Client: The target is a BLUF domain-containing protein from Novosphingobium, and the binder is a nanobody.

Target sequence: MRLWKLSYTSVAVGSHDEALRQAHEICARSEDRNARIGVSSVLTLHRGRFAQVLEGPEDAVRAALRRIIGDPRHHSLTVLADAPLVSRRYGAWAMAYRDPRAFLSEQLDDILQQTADVVRAMKATWH

Starting nanobody: QVQLQESGGGLVQAGGSLRLSCAASEHLSSFTTLGWFRQAPGKEREFVAAILVRWDITYYADSVKGRFTISRDNAKRTQYLQMSSLKPEDTAVYYCAAAGRYIDLRAASGYAYWGQGTQVTVSS

Modelled complex:
Amino acid sequence: MRLWKLSYTSVAVGSHDEALRQAHEICARSEDRNARIGVSSVLTLHRGRFAQVLEGPEDAVRAALRRIIGDPRHHSLTVLADAPLVSRRYGAWAMAYRDPRAFLSEQLDDILQQTADVVRAMKATWH
Amino acid sequence: QVQLQESGGGLVQAGGSLRLSCAASEHLSSFTTLGWFRQAPGKEREFVAAILVRWDITYYADSVKGRFTISRDNAKRTQYLQMSSLKPEDTAVYYCAAAGRYIDLRAASGYAYWGQGTQVTVSS
Repeated sequence: MRLWKLSYTSVAVGSHDEALRQAHEICARSEDRNARIGVSSVLTLHRGRFAQVLEGPEDAVRAALRRIIGDPRHHSLTVLADAPLVSRRYGAWAMAYRDPRAFLSEQLDDILQQTADVVRAMKATWH
Repeated sequence: QVQLQESGGGLVQAGGSLRLSCAASEHLSSFTTLGWFRQAPGKEREFVAAILVRWDITYYADSVKGRFTISRDNAKRTQYLQMSSLKPEDTAVYYCAAAGRYIDLRAASGYAYWGQGTQVTVSS
């Protein structure tokens, strides 16, 4: 079984307070499904943008991504990076919310390997 | 050196259909993102459609959603834009594009490779 890591950002629908409540609701509702399909995940919200990292078997990550793209609570999903994995980083959490600054710091290493221009745009948005 | 070449443009009556093709000099799997943009006279180049190659996920501008379909044939190294229910407002030069890295797929500035463009003219 090949493990895969995918990260993305998207634009949340609605006000910041509504989006924050939705982020916590998404985490609570996704936990059981993610555990069943072998996906571990971390979600954050900053300045109206969701960002998420997904880890798991490639087919499970693909299935999760298709559901995420169809979710009406956000739009304009942009994939930031993907890579094969040897071992999970967030394996303790099927779905967890993280502090935006901690999340962004962890993503910079992955993103810098794939696209510097997207990282620069993300950093301008996340401050 | 990556090269992209569009074909299939032309004159069509409103309500008609066209399929644009974009042949690539490399396997499509070497790209993260394939896209289509268009530019009408006096206007900025605007996003039309894109596909994430690995994930097979498509994106469309609101103005074309439900009427246009992006697709690809890996064996032919070709991406397609199927255009249906064409309107005079769809008249533009259409450009295919590709990126080797993940980028903001709606922004033209992120795409590294471009075709020369093909004219689509929709008459009333």

Where does the nanobody sit?

Consultant: On a site where helix meets strands. The target's helical side includes Glu58, Val61, Arg62, Leu65 and Ile69, and its strands supply Trp4, Leu6, Val79 and Asp82. The nanobody reaches it through Leu52, Arg54, Trp55 and Ile57 in its CDR2 loop and Tyr102 in CDR3, numbered sequentially rather than by an antibody scheme. All structures and binding effects here are predictions and may be mistaken.

Client: True or false: isoleucine in place of Trp55, with serine in place of Asp104, would cost the nanobody some binding.

Consultant: True, predicted binding falls. Trp55 lies against the target's Trp4, Leu6, Glu58, Val61, Arg62 and Leu65 and hydrogen-bonds to its Asp82, while Asp104 only grazes target Thr78. The variant cannot be placed reliably. Isoleucine lacks both the broad ring and its NH donor, a likely cause, though the two mutations are not separated.

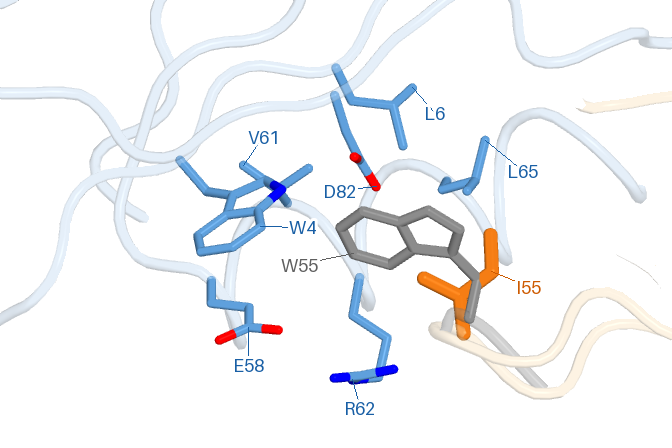
Isoleucine (orange) in place of Trp55 (gray), overlaid on the earlier pose, with target residues including Trp4, Arg62 and Asp82 in blue. Here and below, any dashes link polar atoms that lie close in one sampled model; the text follows the consensus of the predictions, so the two can differ.

Client: With alanine in place of Ile57, how does the variant compare with the working design, the best so far?

Consultant: It is predicted to bind worse. Ile57 rests on Leu65 and Ile69 of the target helix. The variant has no dependable pose, but alanine's methyl group is probably too short to cover that hydrophobic pair.

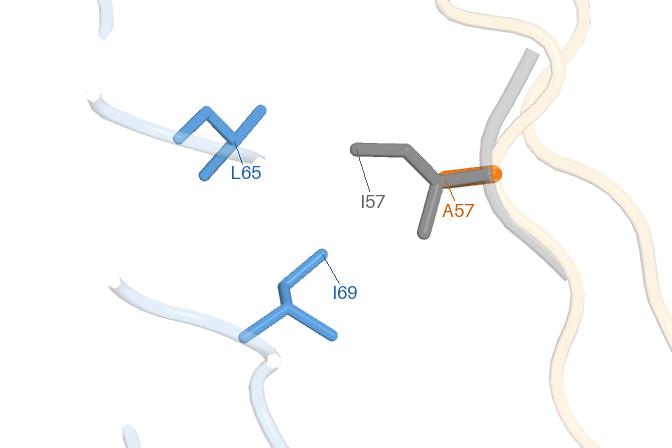
Alanine in place of Ile57, overlaid on the earlier pose beside target Leu65 and Ile69.

Client: What does phenylalanine in place of Tyr102 do to binding?

Consultant: It weakens predicted binding. Tyr102 runs along the target from Val79 to Asp82 and hydrogen-bonds to that aspartate. Phenylalanine keeps the ring and drops only the hydroxyl, which suggests that this bond matters, although the variant's own contacts are uncertain.

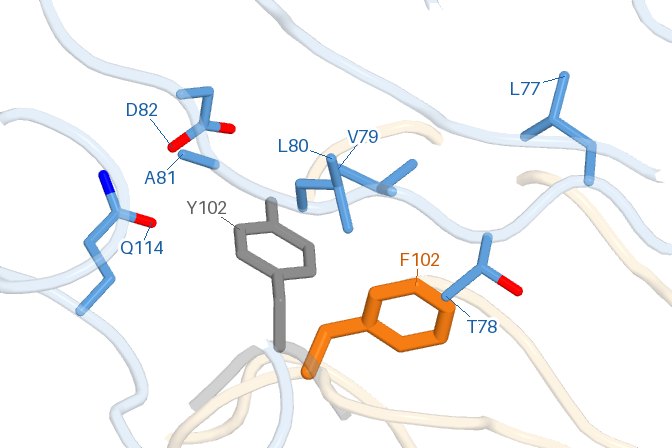
Phenylalanine in place of Tyr102, overlaid on the earlier pose near target Val79 and Asp82.

Client: True or false: asparagine in place of Asp56 would cost some binding.

Consultant: True, a loss is predicted. This CDR2 aspartate only brushes the target's Arg66, and the variant finds no clear position. A neutral amide may give up a loose attraction to the arginine, but so faint a contact explains little.

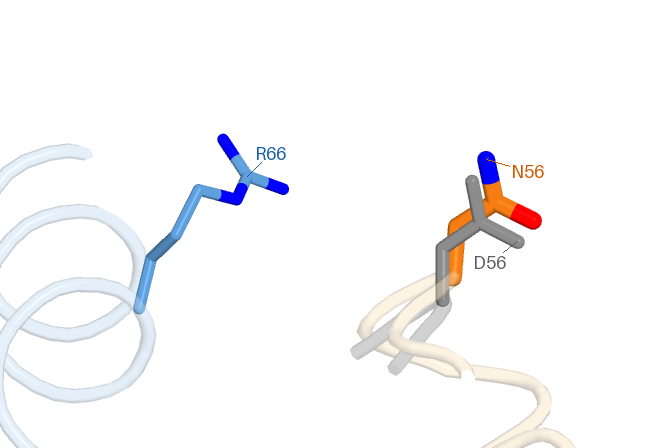
Asparagine in place of Asp56, with target Arg66.

Client: With valine in place of Arg54, how does binding compare?

Consultant: It is expected to be worse than the working design's. Arg54 leans on the target's Trp4, forms salt bridges with its Glu58 and Asp82, and has a backbone hydrogen bond to its Arg62. The new pose is unresolved, but short, uncharged valine could not keep those salt bridges.

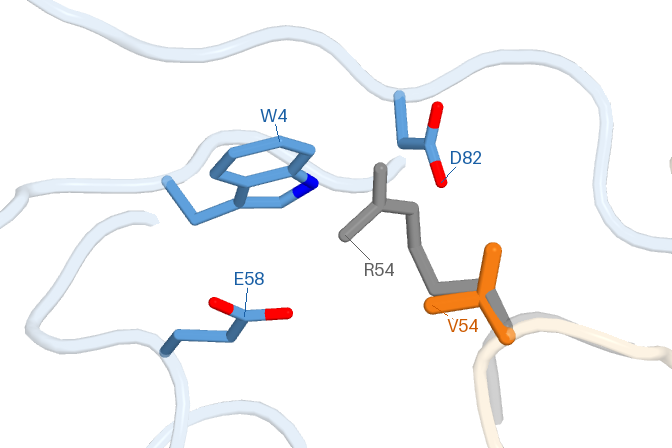
Valine in place of Arg54, overlaid on the earlier pose with target Trp4, Glu58 and Asp82.

Client: What do arginine in place of Tyr102 and glutamate in place of Arg106 do?

Consultant: Together they weaken modelled binding. The ring lying along target Val79 to Asp82 is removed, and the charge is reversed at a CDR3 position that skims target Ser76 and Thr78. No trustworthy pose results. Losing the tyrosine is a plausible cause, but neither mutation is isolated.

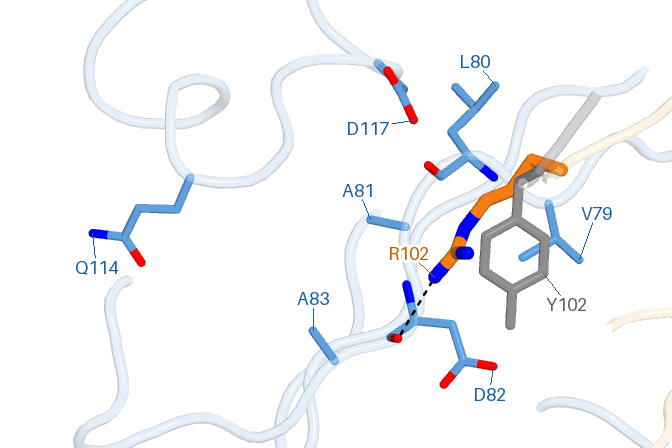
Arginine in place of Tyr102, with target residues including Val79, Asp82 and Asp117.

Client: True or false: serine in place of Arg54, plus phenylalanine in place of Tyr102, would cost binding.

Consultant: True, by prediction. Both original side chains make polar contacts with the target's Asp82, so the variant plausibly leaves that carboxylate short of partners. Where it would sit is unclear.

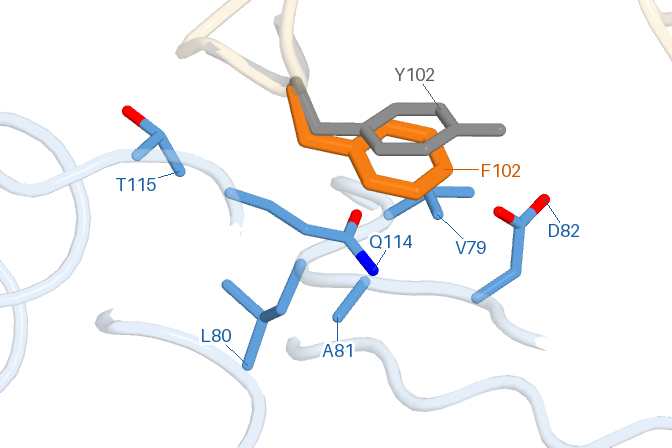
Phenylalanine in place of Tyr102, overlaid on the earlier pose along target Val79 to Asp82.

Client: With arginine in place of both Tyr59 and Asp104, how does the variant compare?

Consultant: Its computed binding is worse. Tyr59 in CDR2 lightly touches target Ile69 and Leu77, as Asp104 does target Thr78. The added positive charge may suit this edge poorly, but with slight old contacts and no reliable new ones, that is a guess.

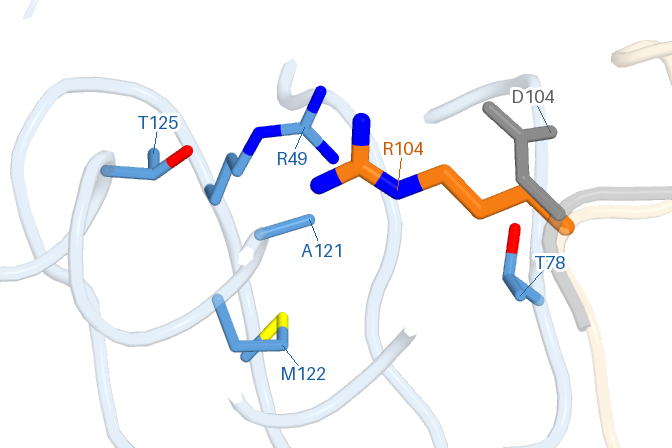
Arginine in place of Asp104, overlaid on the earlier pose near target Arg49, Thr78 and Met122.

Client: What does threonine in place of Arg101 do?

Consultant: It lowers predicted binding and leaves the pose in doubt. This CDR3 arginine has no lasting contact with the target, so the contacts do not explain the loss. The starting nanobody remains the working design.

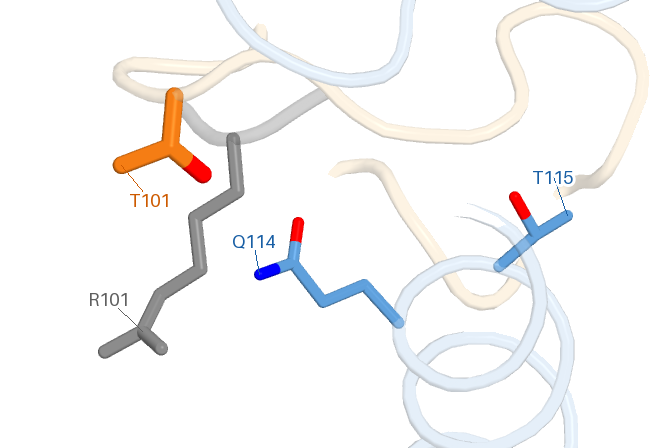
Threonine in place of Arg101, with target Gln114 and Thr115.

Client: True or false: asparagine in place of Trp55, with methionine in place of Ile103, would cost binding.

Consultant: True, binding is expected to drop. Ile103 in CDR3 hardly meets target Thr78, whereas Trp55 spans helix and strands. Asparagine can donate a hydrogen bond but cannot fill that space. This may be the reason, though the mutations come together and give no settled pose.

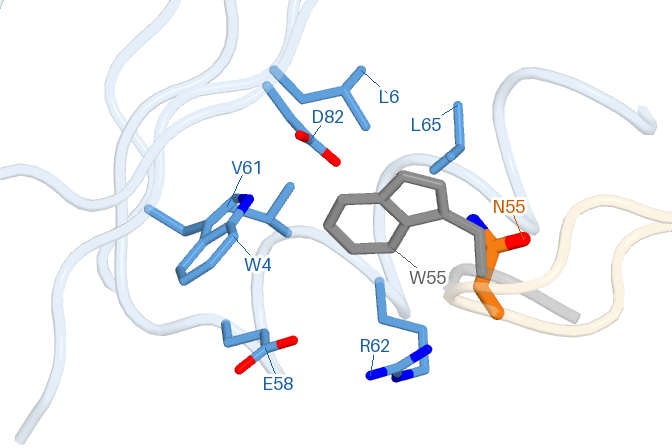
Asparagine in place of Trp55, overlaid on the earlier pose among target Trp4, Leu6, Leu65 and Asp82.

Client: With leucine in place of Ile57, how does binding compare?

Consultant: It is predicted to be better, and this variant becomes the working design. Isoleucine touches the target's Leu65 and Ile69, while leucine lies against its Arg62, Leu65 and Arg66. The size is unchanged, but branching one carbon farther out may fit the helix better, where even arginines offer nonpolar stems.

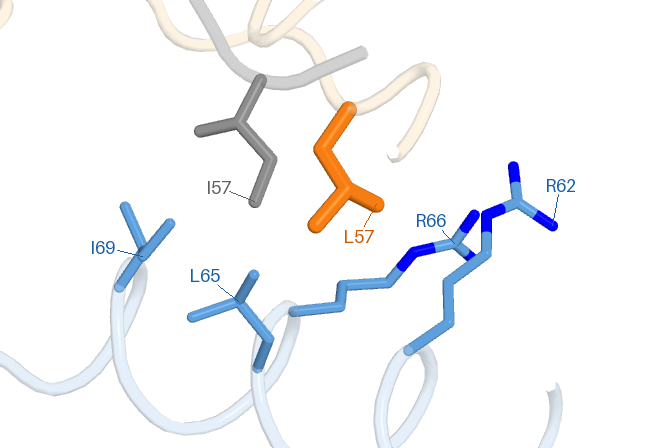
Leucine in place of Ile57, with target Arg62, Leu65, Arg66 and Ile69.

Client: What do tryptophan in place of Leu52 and phenylalanine in place of Trp55 do?

Consultant: They weaken predicted binding greatly. In the working design Leu52 just grazes target Leu65 and Ile69, while Trp55 keeps its broad packing and its hydrogen bond to target Asp82. Phenylalanine cannot make that bond, and the extra bulk at 52 may crowd the loop. Either could be responsible, and no credible pose is available to help decide.

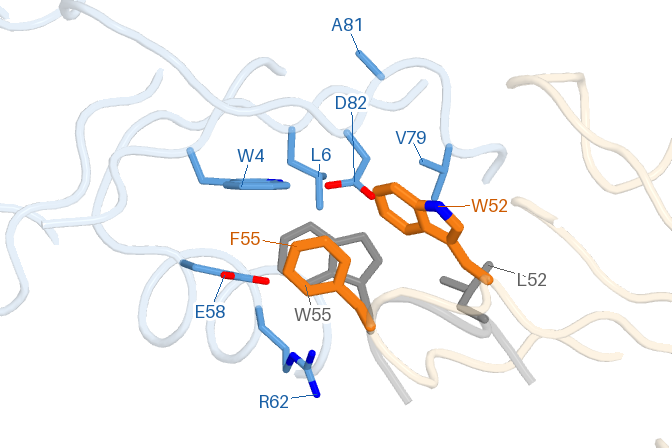
Phenylalanine in place of Trp55 and tryptophan in place of Leu52, near target Trp4, Arg62, Val79 and Asp82.

Client: True or false: isoleucine in place of Leu105 would cost binding.

Consultant: True, modelled binding declines. Leu105 in CDR3 has a light contact with target Leu77, and isoleucine keeps no steady contact, although the binder's Trp55 picks up target Glu58. Branching next to the backbone may suit this loop less well, but the contacts alone do not account for it.

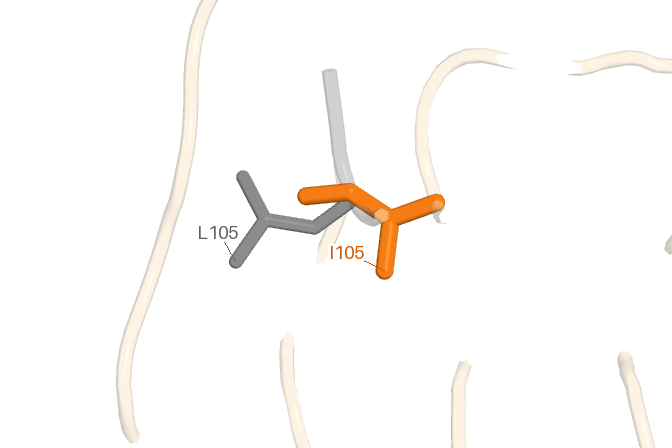
Isoleucine in place of Leu105, with no target residue near enough to draw.

Client: With isoleucine in place of Arg54, how does the variant compare?

Consultant: It is predicted to bind far worse, and cannot be positioned with confidence. In this working design Arg54 only rests on target Trp4, without steady salt bridges. Since valine also loses here, the position seems to need length or positive charge near the target's acidic residues.

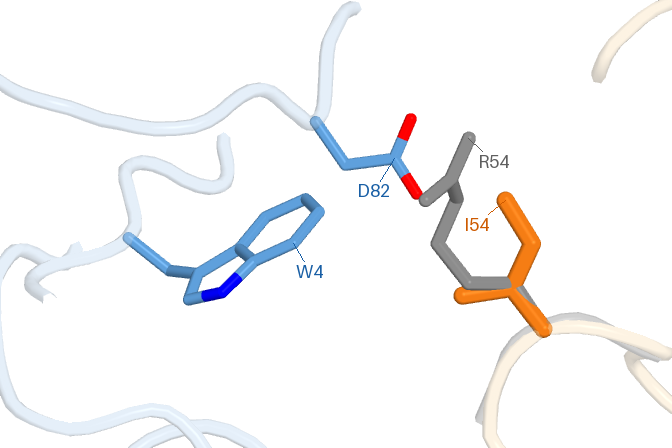
Isoleucine in place of Arg54, overlaid on the earlier pose with target Trp4 and Asp82.

Client: What do serine in place of Asp56 and asparagine in place of Asp104 do?

Consultant: They sharply weaken computed binding. Asp56 has no stable target contact at this stage, while Asp104 now touches and hydrogen-bonds to target Ser76. The variant's placement is uncertain. A weaker bond or the removal of two negative charges could contribute, and neither mutation can be singled out.

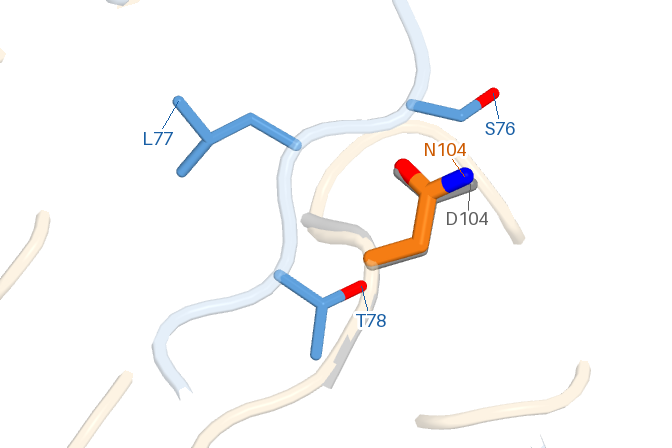
Asparagine in place of Asp104, overlaid on the earlier pose with target Ser76, Leu77 and Thr78.

Client: True or false: leucine in place of Gly100 would cost binding.

Consultant: False; it gains predicted binding, and Leu100 joins Leu57 in the working design. Neither glycine nor leucine at this CDR3 position holds a contact with the target, though the binder's Trp55 gains one with target Glu58. The effect may be indirect, perhaps because replacing a flexible glycine steadies the loop.

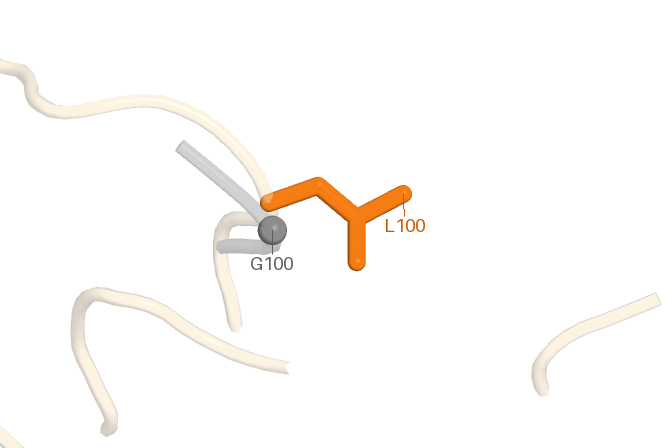
Leucine in place of Gly100, with no target residue near enough to draw.

Client: With proline in place of Thr58 and glutamate in place of Arg106, how does binding compare?

Consultant: It is modelled as better, and both mutations are carried forward. Neither old residue has a steady target contact in the working design. Pro58 in CDR2 now brushes target Ile69, and Glu106 sits against target Ser76 and hydrogen-bonds to its backbone.

The binder's Tyr59 also bonds to that backbone, and its Leu105 packs against target Leu77 with a backbone-to-backbone hydrogen bond, while its Asp104 loses the bond to Ser76. A closer fit to this target loop probably explains the gain. The credit belongs to the pair, especially as Glu106 also appears in the earlier, losing variant with Arg102.

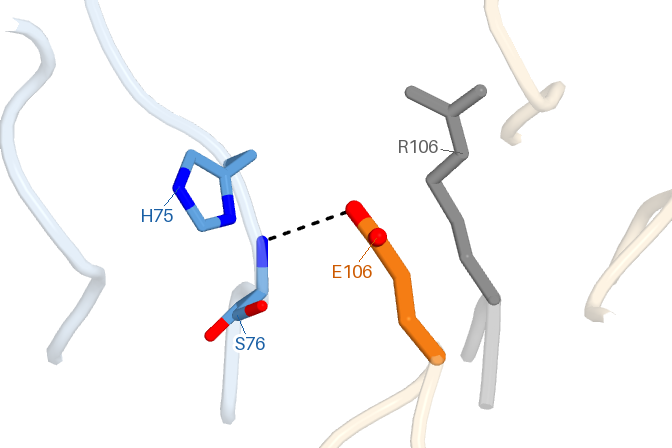
Glutamate in place of Arg106, with target His75 and Ser76.

Client: What does tyrosine in place of Leu57 do?

Consultant: It weakens predicted binding severely, so leucine stays. Leu57 by now nestles against the target's Arg62, Leu65, Arg66 and Ile69. Tyrosine yields no convincing pose; its long, rigid ring and polar tip probably fit that patch poorly.

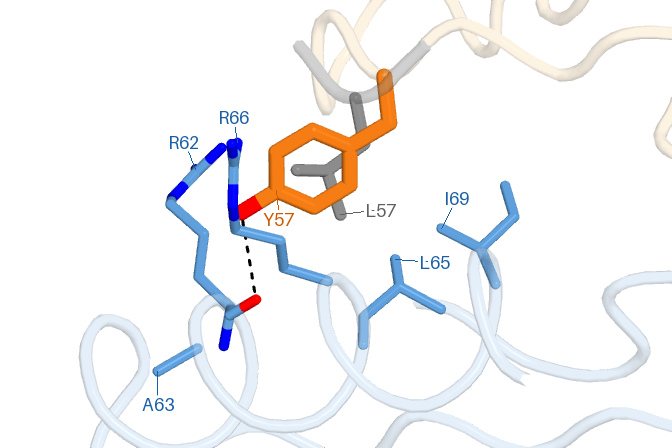
Tyrosine in place of Leu57, near target Arg62, Leu65, Arg66 and Ile69.

Client: Which design comes out best overall?

Consultant: The one carrying Leu57, Pro58, Leu100 and Glu106. It is predicted to bind far better than the starting nanobody, and its interface is modelled with confidence.

Its sequence: QVQLQESGGGLVQAGGSLRLSCAASEHLSSFTTLGWFRQAPGKEREFVAAILVRWDLPYYADSVKGRFTISRDNAKRTQYLQMSSLKPEDTAVYYCAAALRYIDLEAASGYAYWGQGTQVTVSS

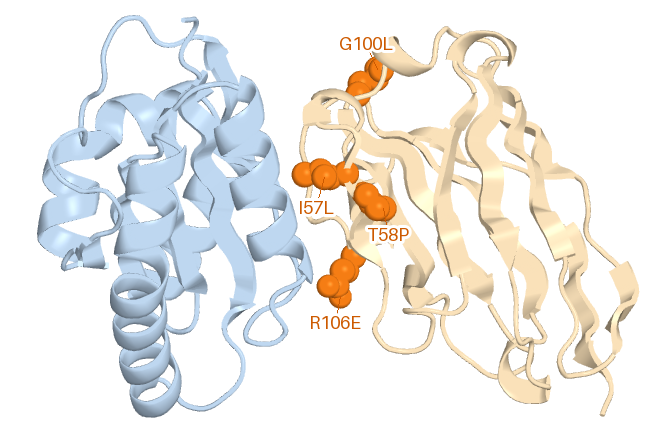
The whole final complex, with the target pale blue, the binder pale orange and the side chains that differ from the start as orange spheres.

Client: So what does this target want from a binder?

Consultant: The predictions favor tryptophan at binder position 55, spanning helix and strands, and tyrosine at 102, both hydrogen-bonding to target Asp82. They favor arginine at 54 beside target Trp4 and Glu58, and a medium aliphatic side chain at 57 against the helix, with leucine the best of those tried. At the target's Ser76 and Leu77, they favor hydrogen bonds to the backbone from the binder's Tyr59, Leu105 and Glu106, which appear when Pro58 and Glu106 arrive together. Leucine at 100 helps without steady contact.

They disfavor short or aliphatic replacements for the binder's Arg54, loss of the Tyr102 hydroxyl, and either alanine or tyrosine at 57. Every variant that replaces Trp55 also loses, though always alongside a second mutation. Faint contact is no promise that a position is free to change: asparagine at 56, threonine at 101 and isoleucine at 105 each lower predicted binding.